The surface this binder covers is a short helical stretch bearing a tyrosine and several leucines, bordered by loops with polar and charged side chains. It belongs to a Streptococcus protein that contains a treble clef zinc finger domain.

The target sequence: MFSVRVNSTYTAWWKCPVCTGEYQQVIKEKFYRENSCPYCRNQKVLKGFNDLATTQQSLMNEWDYLNNLLIASPTEITELSNMSVWWICQENPEHRYKIQVKERMAYRKRNKKVCSICKGLRRKLD

The starting design, an 80-residue minibinder: QHHLKGNAEYVIKNVSLKERRMLLRDMAMKYADMGTKDLNEFLKDIEEALEDDDLKAFEKALADFAEAIKKAKEEKAKNQ

Predicted complex (target, then binder):
Amino acid sequence: MFSVRVNSTYTAWWKCPVCTGEYQQVIKEKFYRENSCPYCRNQKVLKGFNDLATTQQSLMNEWDYLNNLLIASPTEITELSNMSVWWICQENPEHRYKIQVKERMAYRKRNKKVCSICKGLRRKLD
Amino acid sequence: QHHLKGNAEYVIKNVSLKERRMLLRDMAMKYADMGTKDLNEFLKDIEEALEDDDLKAFEKALADFAEAIKKAKEEKAKNQ
Repeated sequence: MFSVRVNSTYTAWWKCPVCTGEYQQVIKEKFYRENSCPYCRNQKVLKGFNDLATTQQSLMNEWDYLNNLLIASPTEITELSNMSVWWICQENPEHRYKIQVKERMAYRKRNKKVCSICKGLRRKLD
Repeated sequence: QHHLKGNAEYVIKNVSLKERRMLLRDMAMKYADMGTKDLNEFLKDIEEALEDDDLKAFEKALADFAEAIKKAKEEKAKNQ
């Protein structure tokens, strides 16, 4: 038993029963679909739940914190991000390469070599 | 070398997370001749401290960063 005013344009605060995150959403949009939590859907970041630093802790040794300081924080993006960020090569720490977060995730999932410098596709950047 | 007493404590208290990152970026760029691994690990720890809104942790991180840079410069001069 779920909706009395499914067409309401009033905005209300909601709390997700899965991640416990709080968000605002227009009432009619809340009842349009059964799972409308923006954090569980990776539409918004909830720090400590779906941020990259939480979901990919072991990958953070490869995050180039210096070159990314003004680009992105790994606590403010998800694994699905299109943002291009800098990474440090595991085989040669002097190699730096820039690819989208989601592309880095695809390489990790396939366990494939990712450093463009090691693959000879780009010269070393420093 | 930056000292984080008196005025710096007041400034940090009223500085947004974005402004704290900009301060770290400017410091790190000025002294980016540290080894890549050591600098990256150091910045990782500072990034975690920046999320706590703990001024003591931020002050300590800046002081440790300045000291690490000083030691790296002294070691480089000795090896030349």

All structures here were predicted, and every verdict on binding was computed from their interfaces, not measured. Each step made one or two replacements in the parent sequence, meaning the best design up to that point.

The first step was R21L/L43I, in the binder's second and third helices. The starting design could not be placed reliably on the target, so neither Arg21 nor Leu43 had known partners. The pair was predicted to be harmful. The variant could not be placed either, leaving no way to separate the lost charge from the reshaped hydrophobic side chain.

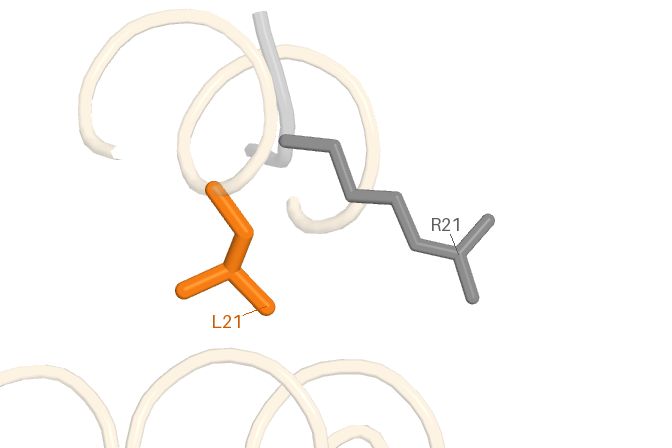
R21L, with the old binder overlaid on the new pose; in the close-ups, old side chains are gray, new ones orange and any target residues blue. The close-ups each come from a single predicted structure, whose polar contacts are dashed; some don't hold up in repeat predictions, and the text doesn't count them.

R25Y exchanged another arginine on the binder's second helix, also without defined contacts, for an aromatic ring. It scored below the parent sequence. The binding position remained uncertain, so the structure offered no explanation.

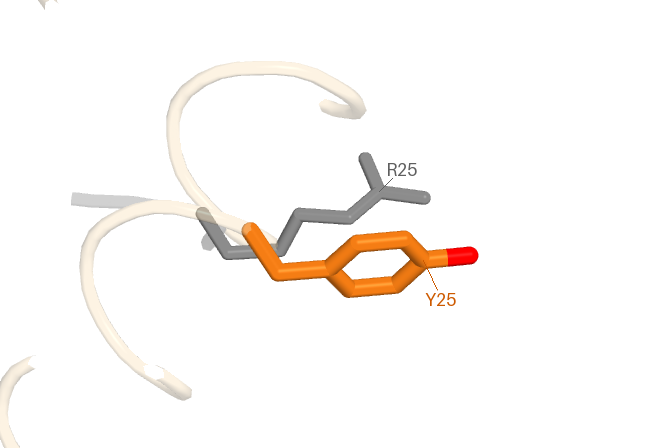
R25Y, with the old binder superimposed on the new pose.

M22A trimmed the binder's Met22, a second-helix residue with no assignable partner, to a methyl group. The replacement was predicted to be harmless but brought no gain, and it was not kept. With the binder still lacking a settled position, this said little about the methionine's role.

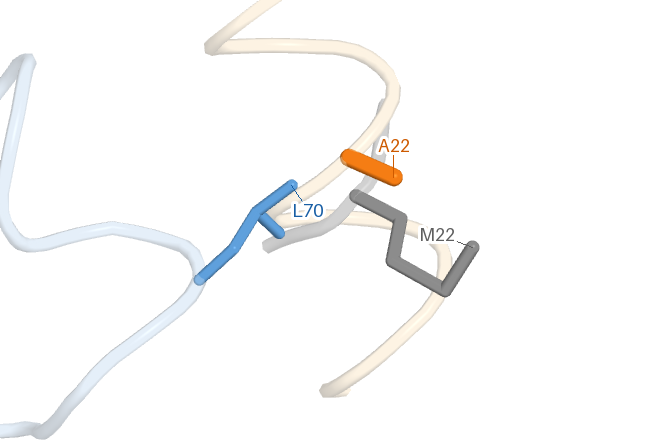
M22A beside the target's Leu70.

R21M returned to the binder's Arg21, its contacts still unknown, and substituted a long but uncharged side chain. Predicted affinity decreased. There was no trustworthy arrangement of the two chains to show why.

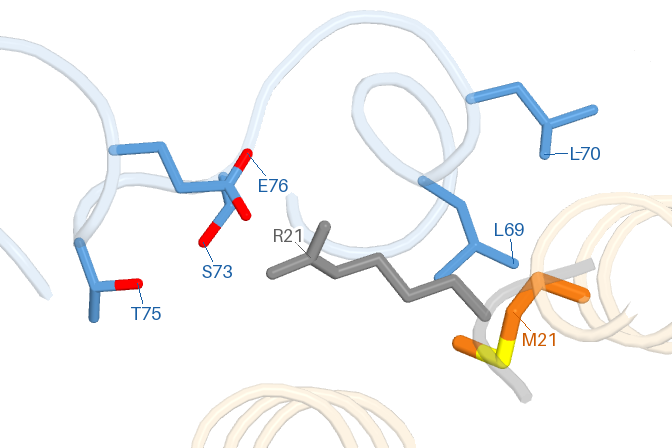
R21M with the target's Leu69, Leu70, Ser73, Thr75 and Glu76.

A28W put the bulkiest side chain in place of the binder's Ala28, another second-helix residue without an established contact. This was expected to hurt. A tryptophan can crowd a site that fits alanine, but the complex was too uncertain to confirm that.

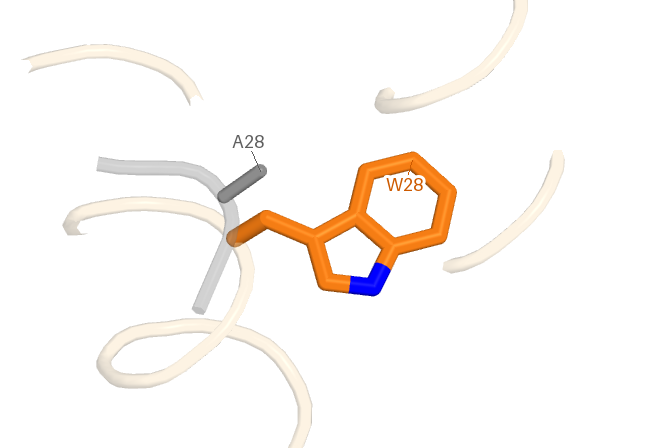
A28W, with the old binder laid over the new pose.

G35K/F42K introduced two lysines into the binder, at Gly35 in a loop and Phe42 in the third helix. Neither original residue had a known target partner. The pair was predicted to boost binding and became the parent sequence. The binder now took up a defined position, although neither lysine touched the target consistently. The benefit may have been indirect, through the loop's shape or the packing of the helices, and it could not be assigned to either replacement alone.

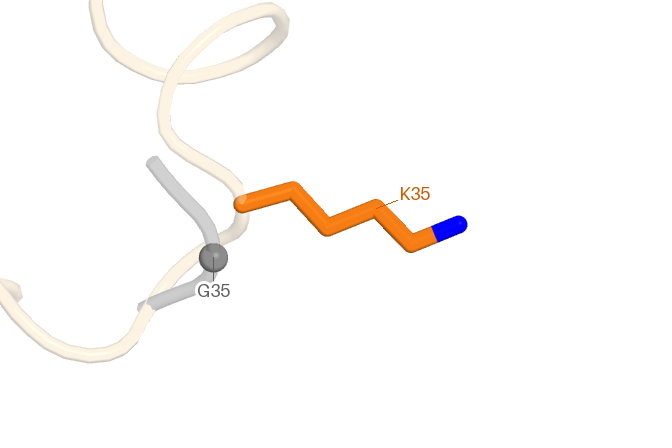
A close view of G35K.

L39M altered the binder's Leu39, which only grazed the target's Leu66 from the third helix. Predicted affinity decreased sharply, and the variant no longer had a reliable placement. So slight a contact hardly explained the loss; perhaps the branched leucine supported the binder's own fold better than a flexible methionine could.

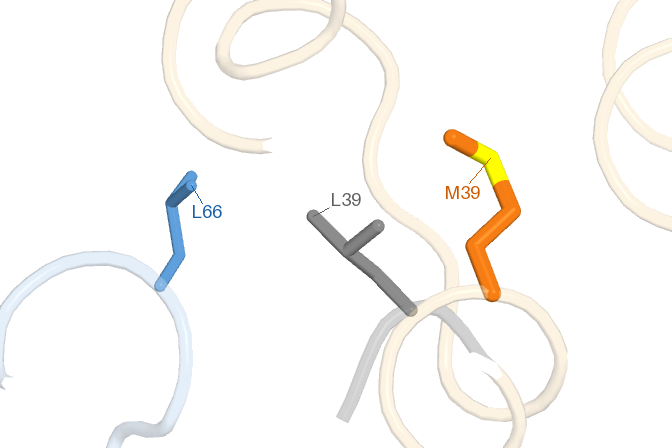
L39M and the target's Leu66, with the variant overlaid on the earlier pose.

L24V shortened the binder's Leu24, a second-helix residue resting against the target's Leu69. The variant scored below the parent sequence. Val24 still reached Leu69, but contacts shifted elsewhere. The binder's Arg21 lost its salt bridge to target Glu76, and binder Met29 came away from target Leu66. Binder Glu47 left target Leu69 to lie against Tyr65 and hydrogen-bond with Ser73. The smaller side chain seemed to have kept its own contact at the expense of the wider fit.

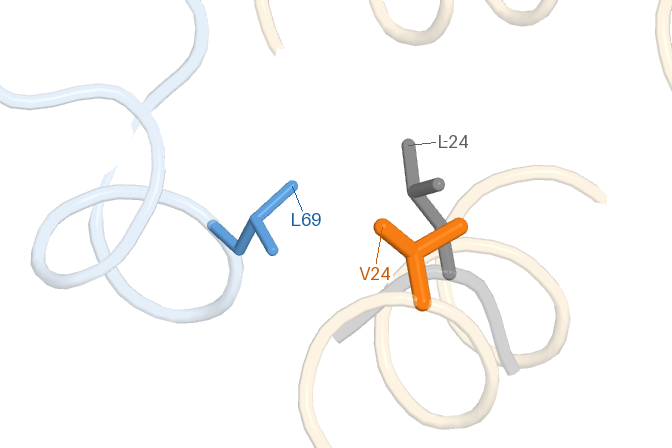
L24V next to the target's Leu69.

R25H replaced the binder's Arg25, which in the parent sequence lay across the target's Leu66, Leu69 and Leu70. It was predicted to diminish binding, and the binder's position became uncertain. Arginine has a long hydrocarbon stem that can cover leucines while its charged tip stays in water, and a compact histidine probably could not do the same.

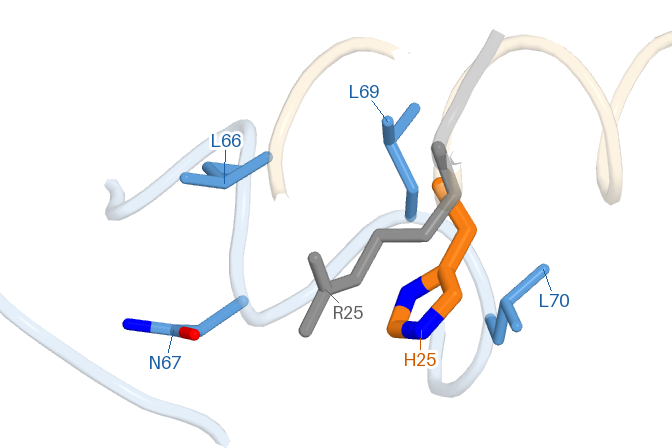
R25H overlaid on the earlier pose, with the target's Leu66, Asn67, Leu69 and Leu70.

E51W changed the binder's Glu51, on the third helix, which formed a salt bridge with the target's Lys47 and hydrogen bonds with its Ser73 and Thr75. The replacement was predicted to be harmful. The binder sat differently, and Trp51 found no lasting partner. An indole cannot reproduce a carboxylate's charge or accept those hydrogen bonds, so a polar anchor had likely been lost.

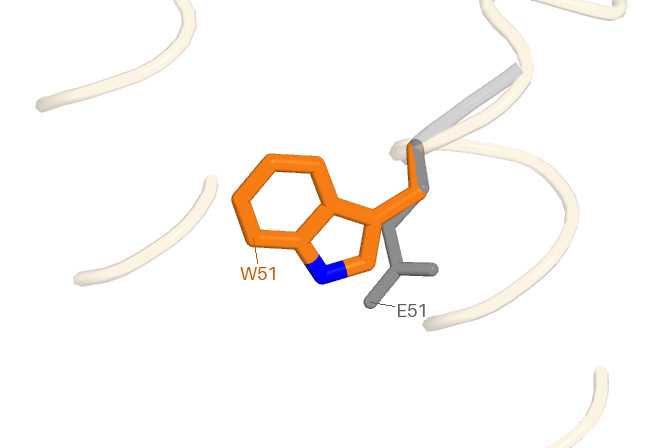
E51W, with the old binder aligned to the new pose.

I69V removed one carbon from the binder's Ile69, a fourth-helix residue with no consistent target contact. Predicted affinity increased, and the replacement joined the two lysines in the parent sequence. Val69 did not engage the target either, so contacts did not explain the gain. An adjustment within the binder's fold was one possibility.

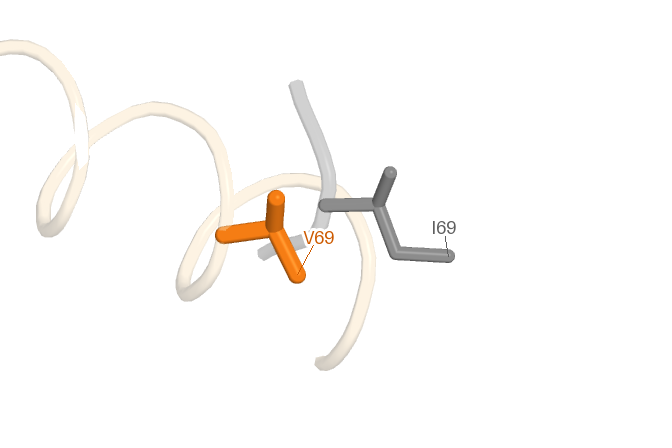
A close view of I69V.

M29F/K44W placed aromatic rings at two binder positions. Met29, on the second helix, had leaned on the target's Leu66, and Lys44, on the third, on its Tyr65. Together the replacements were expected to hurt. The binder moved to another position, where neither ring held a contact. One or both may have been too bulky and rigid for a space that a flexible chain had filled.

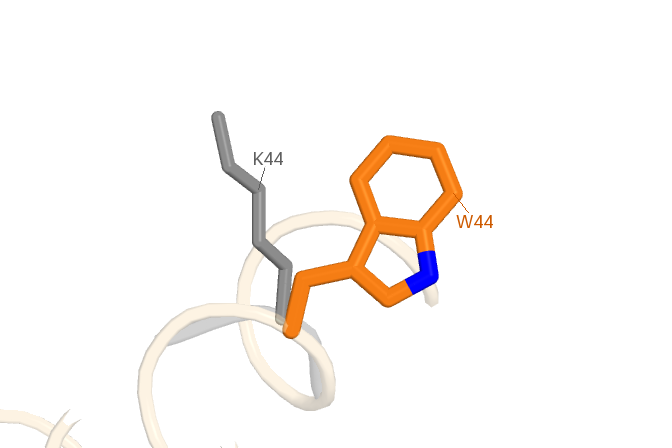
K44W, with the old binder superimposed on the new pose.

L43N put a polar amide at the binder's Leu43, which sat against the target's Leu66. The variant scored far below the parent sequence. The binding arrangement changed, leaving Asn43 without a stable target contact. Burying an amide against a leucine strips away its water without supplying hydrogen bonds, which probably made the earlier fit unfavorable.

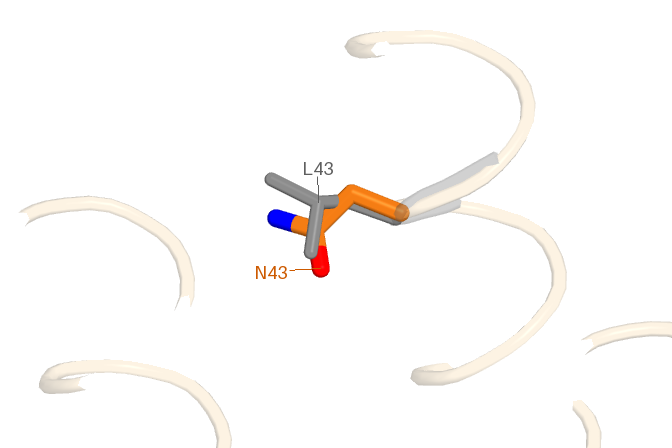
L43N, with the old binder laid over the new pose.

E47L removed the charge at the binder's Glu47, a third-helix residue touching the target's Leu69. It was predicted to be helpful and was carried into the parent sequence. Leu47 nestled against the target's Tyr65 as well as Leu69. A nonpolar side chain likely suited these neighbors better, covering both without the cost of partly burying a carboxylate.

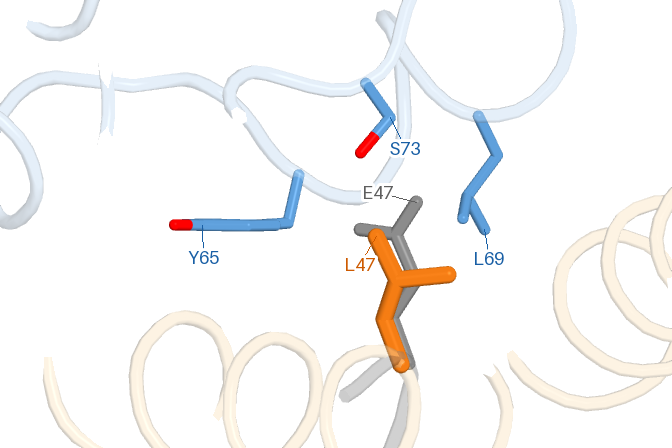
E47L with the target's Tyr65, Leu69 and Ser73.

K44M swapped the binder's Lys44, which lay along the target's Tyr65, for an uncharged chain of similar length. It was predicted to diminish binding greatly. Met44 still touched Tyr65, so the contacts did not account for the drop. Lysine's charge may have mattered, whether through attraction to the aromatic ring or by keeping this edge of the interface hydrated.

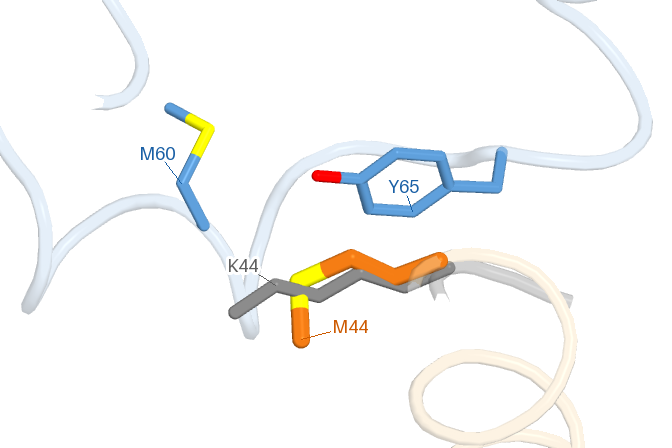
K44M with the target's Met60 and Tyr65.

R21M/E51A neutralized two binder residues at once. Arg21 had a salt bridge to the target's Glu76 and a hydrogen bond to the backbone of its Leu69. Glu51 engaged the target's Lys47, Ser73 and Thr75, though it also sat near the like charge of Glu76. Predicted affinity decreased steeply, and the binder could no longer be placed with confidence. Losing both sets of polar contacts was the likely cause, but their separate shares could not be resolved.

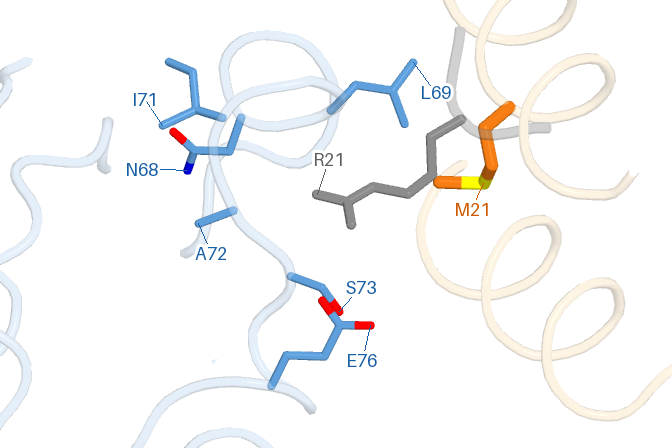
R21M with target residues including Leu69, Ser73 and Glu76.

M22I introduced a branched side chain at the binder's Met22, which rested on the target's Leu70. The variant scored about level with the parent sequence and was not kept. Ile22 touched the same leucine, suggesting a tolerant position, in keeping with the earlier neutral result for alanine.

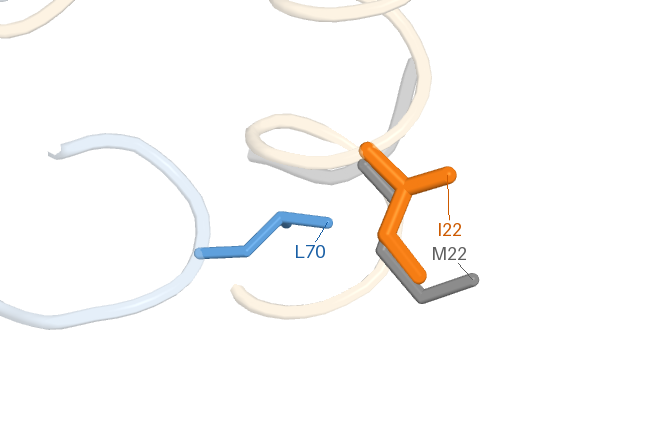
M22I beside the target's Leu70.

The best design overall carried G35K/F42K/E47L/I69V and scored far above the start in predicted binding.

Its sequence: QHHLKGNAEYVIKNVSLKERRMLLRDMAMKYADMKTKDLNEKLKDILEALEDDDLKAFEKALADFAEAVKKAKEEKAKNQ

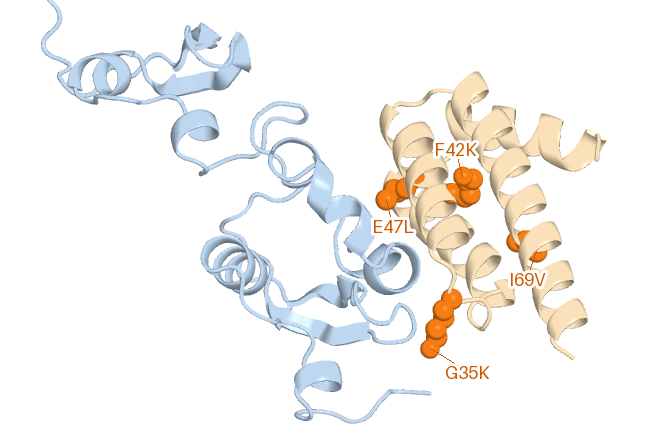
The whole final complex, with the target pale blue, the binder pale orange and side chains that differ from the start as orange spheres.

The predictions favored a binder that covered the target's Tyr65, Leu66, Leu69 and Leu70 with nonpolar surface from two helices. On the binder, that meant leucines at 24, 43 and 47, methionine at 29, and the long stems of Arg25 and Lys44. Charge had to be judged site by site: leucine was preferred to glutamate at binder position 47, yet lysine was strongly preferred to methionine at 44. Position 22 accepted either methionine or isoleucine against the target's Leu70.

Around that patch, the favored design had matched polar partners: binder Arg21 with target Glu76, and binder Glu51 with target Lys47, Ser73 and Thr75. In the final model, binder Asn40 also hydrogen-bonded to the backbone of target Trp63 and Tyr65, binder Asp52 paired with target Lys47, and binder Lys35 and Lys37 rested on target Arg96 and Pro93, respectively. None of those four was tested on its own. Off the main contact surface, the predictions favored the binder's Leu39, Val69 and the Lys35/Lys42 pair.

They argued against a polar amide at binder position 43, a shorter side chain at 24, methionine at 39 or 44, and removing the charges at 21 and 51. Added rings also fared poorly: every variant that introduced one, at 25, 28, 51, or 29 and 44 together, was predicted to bind less well.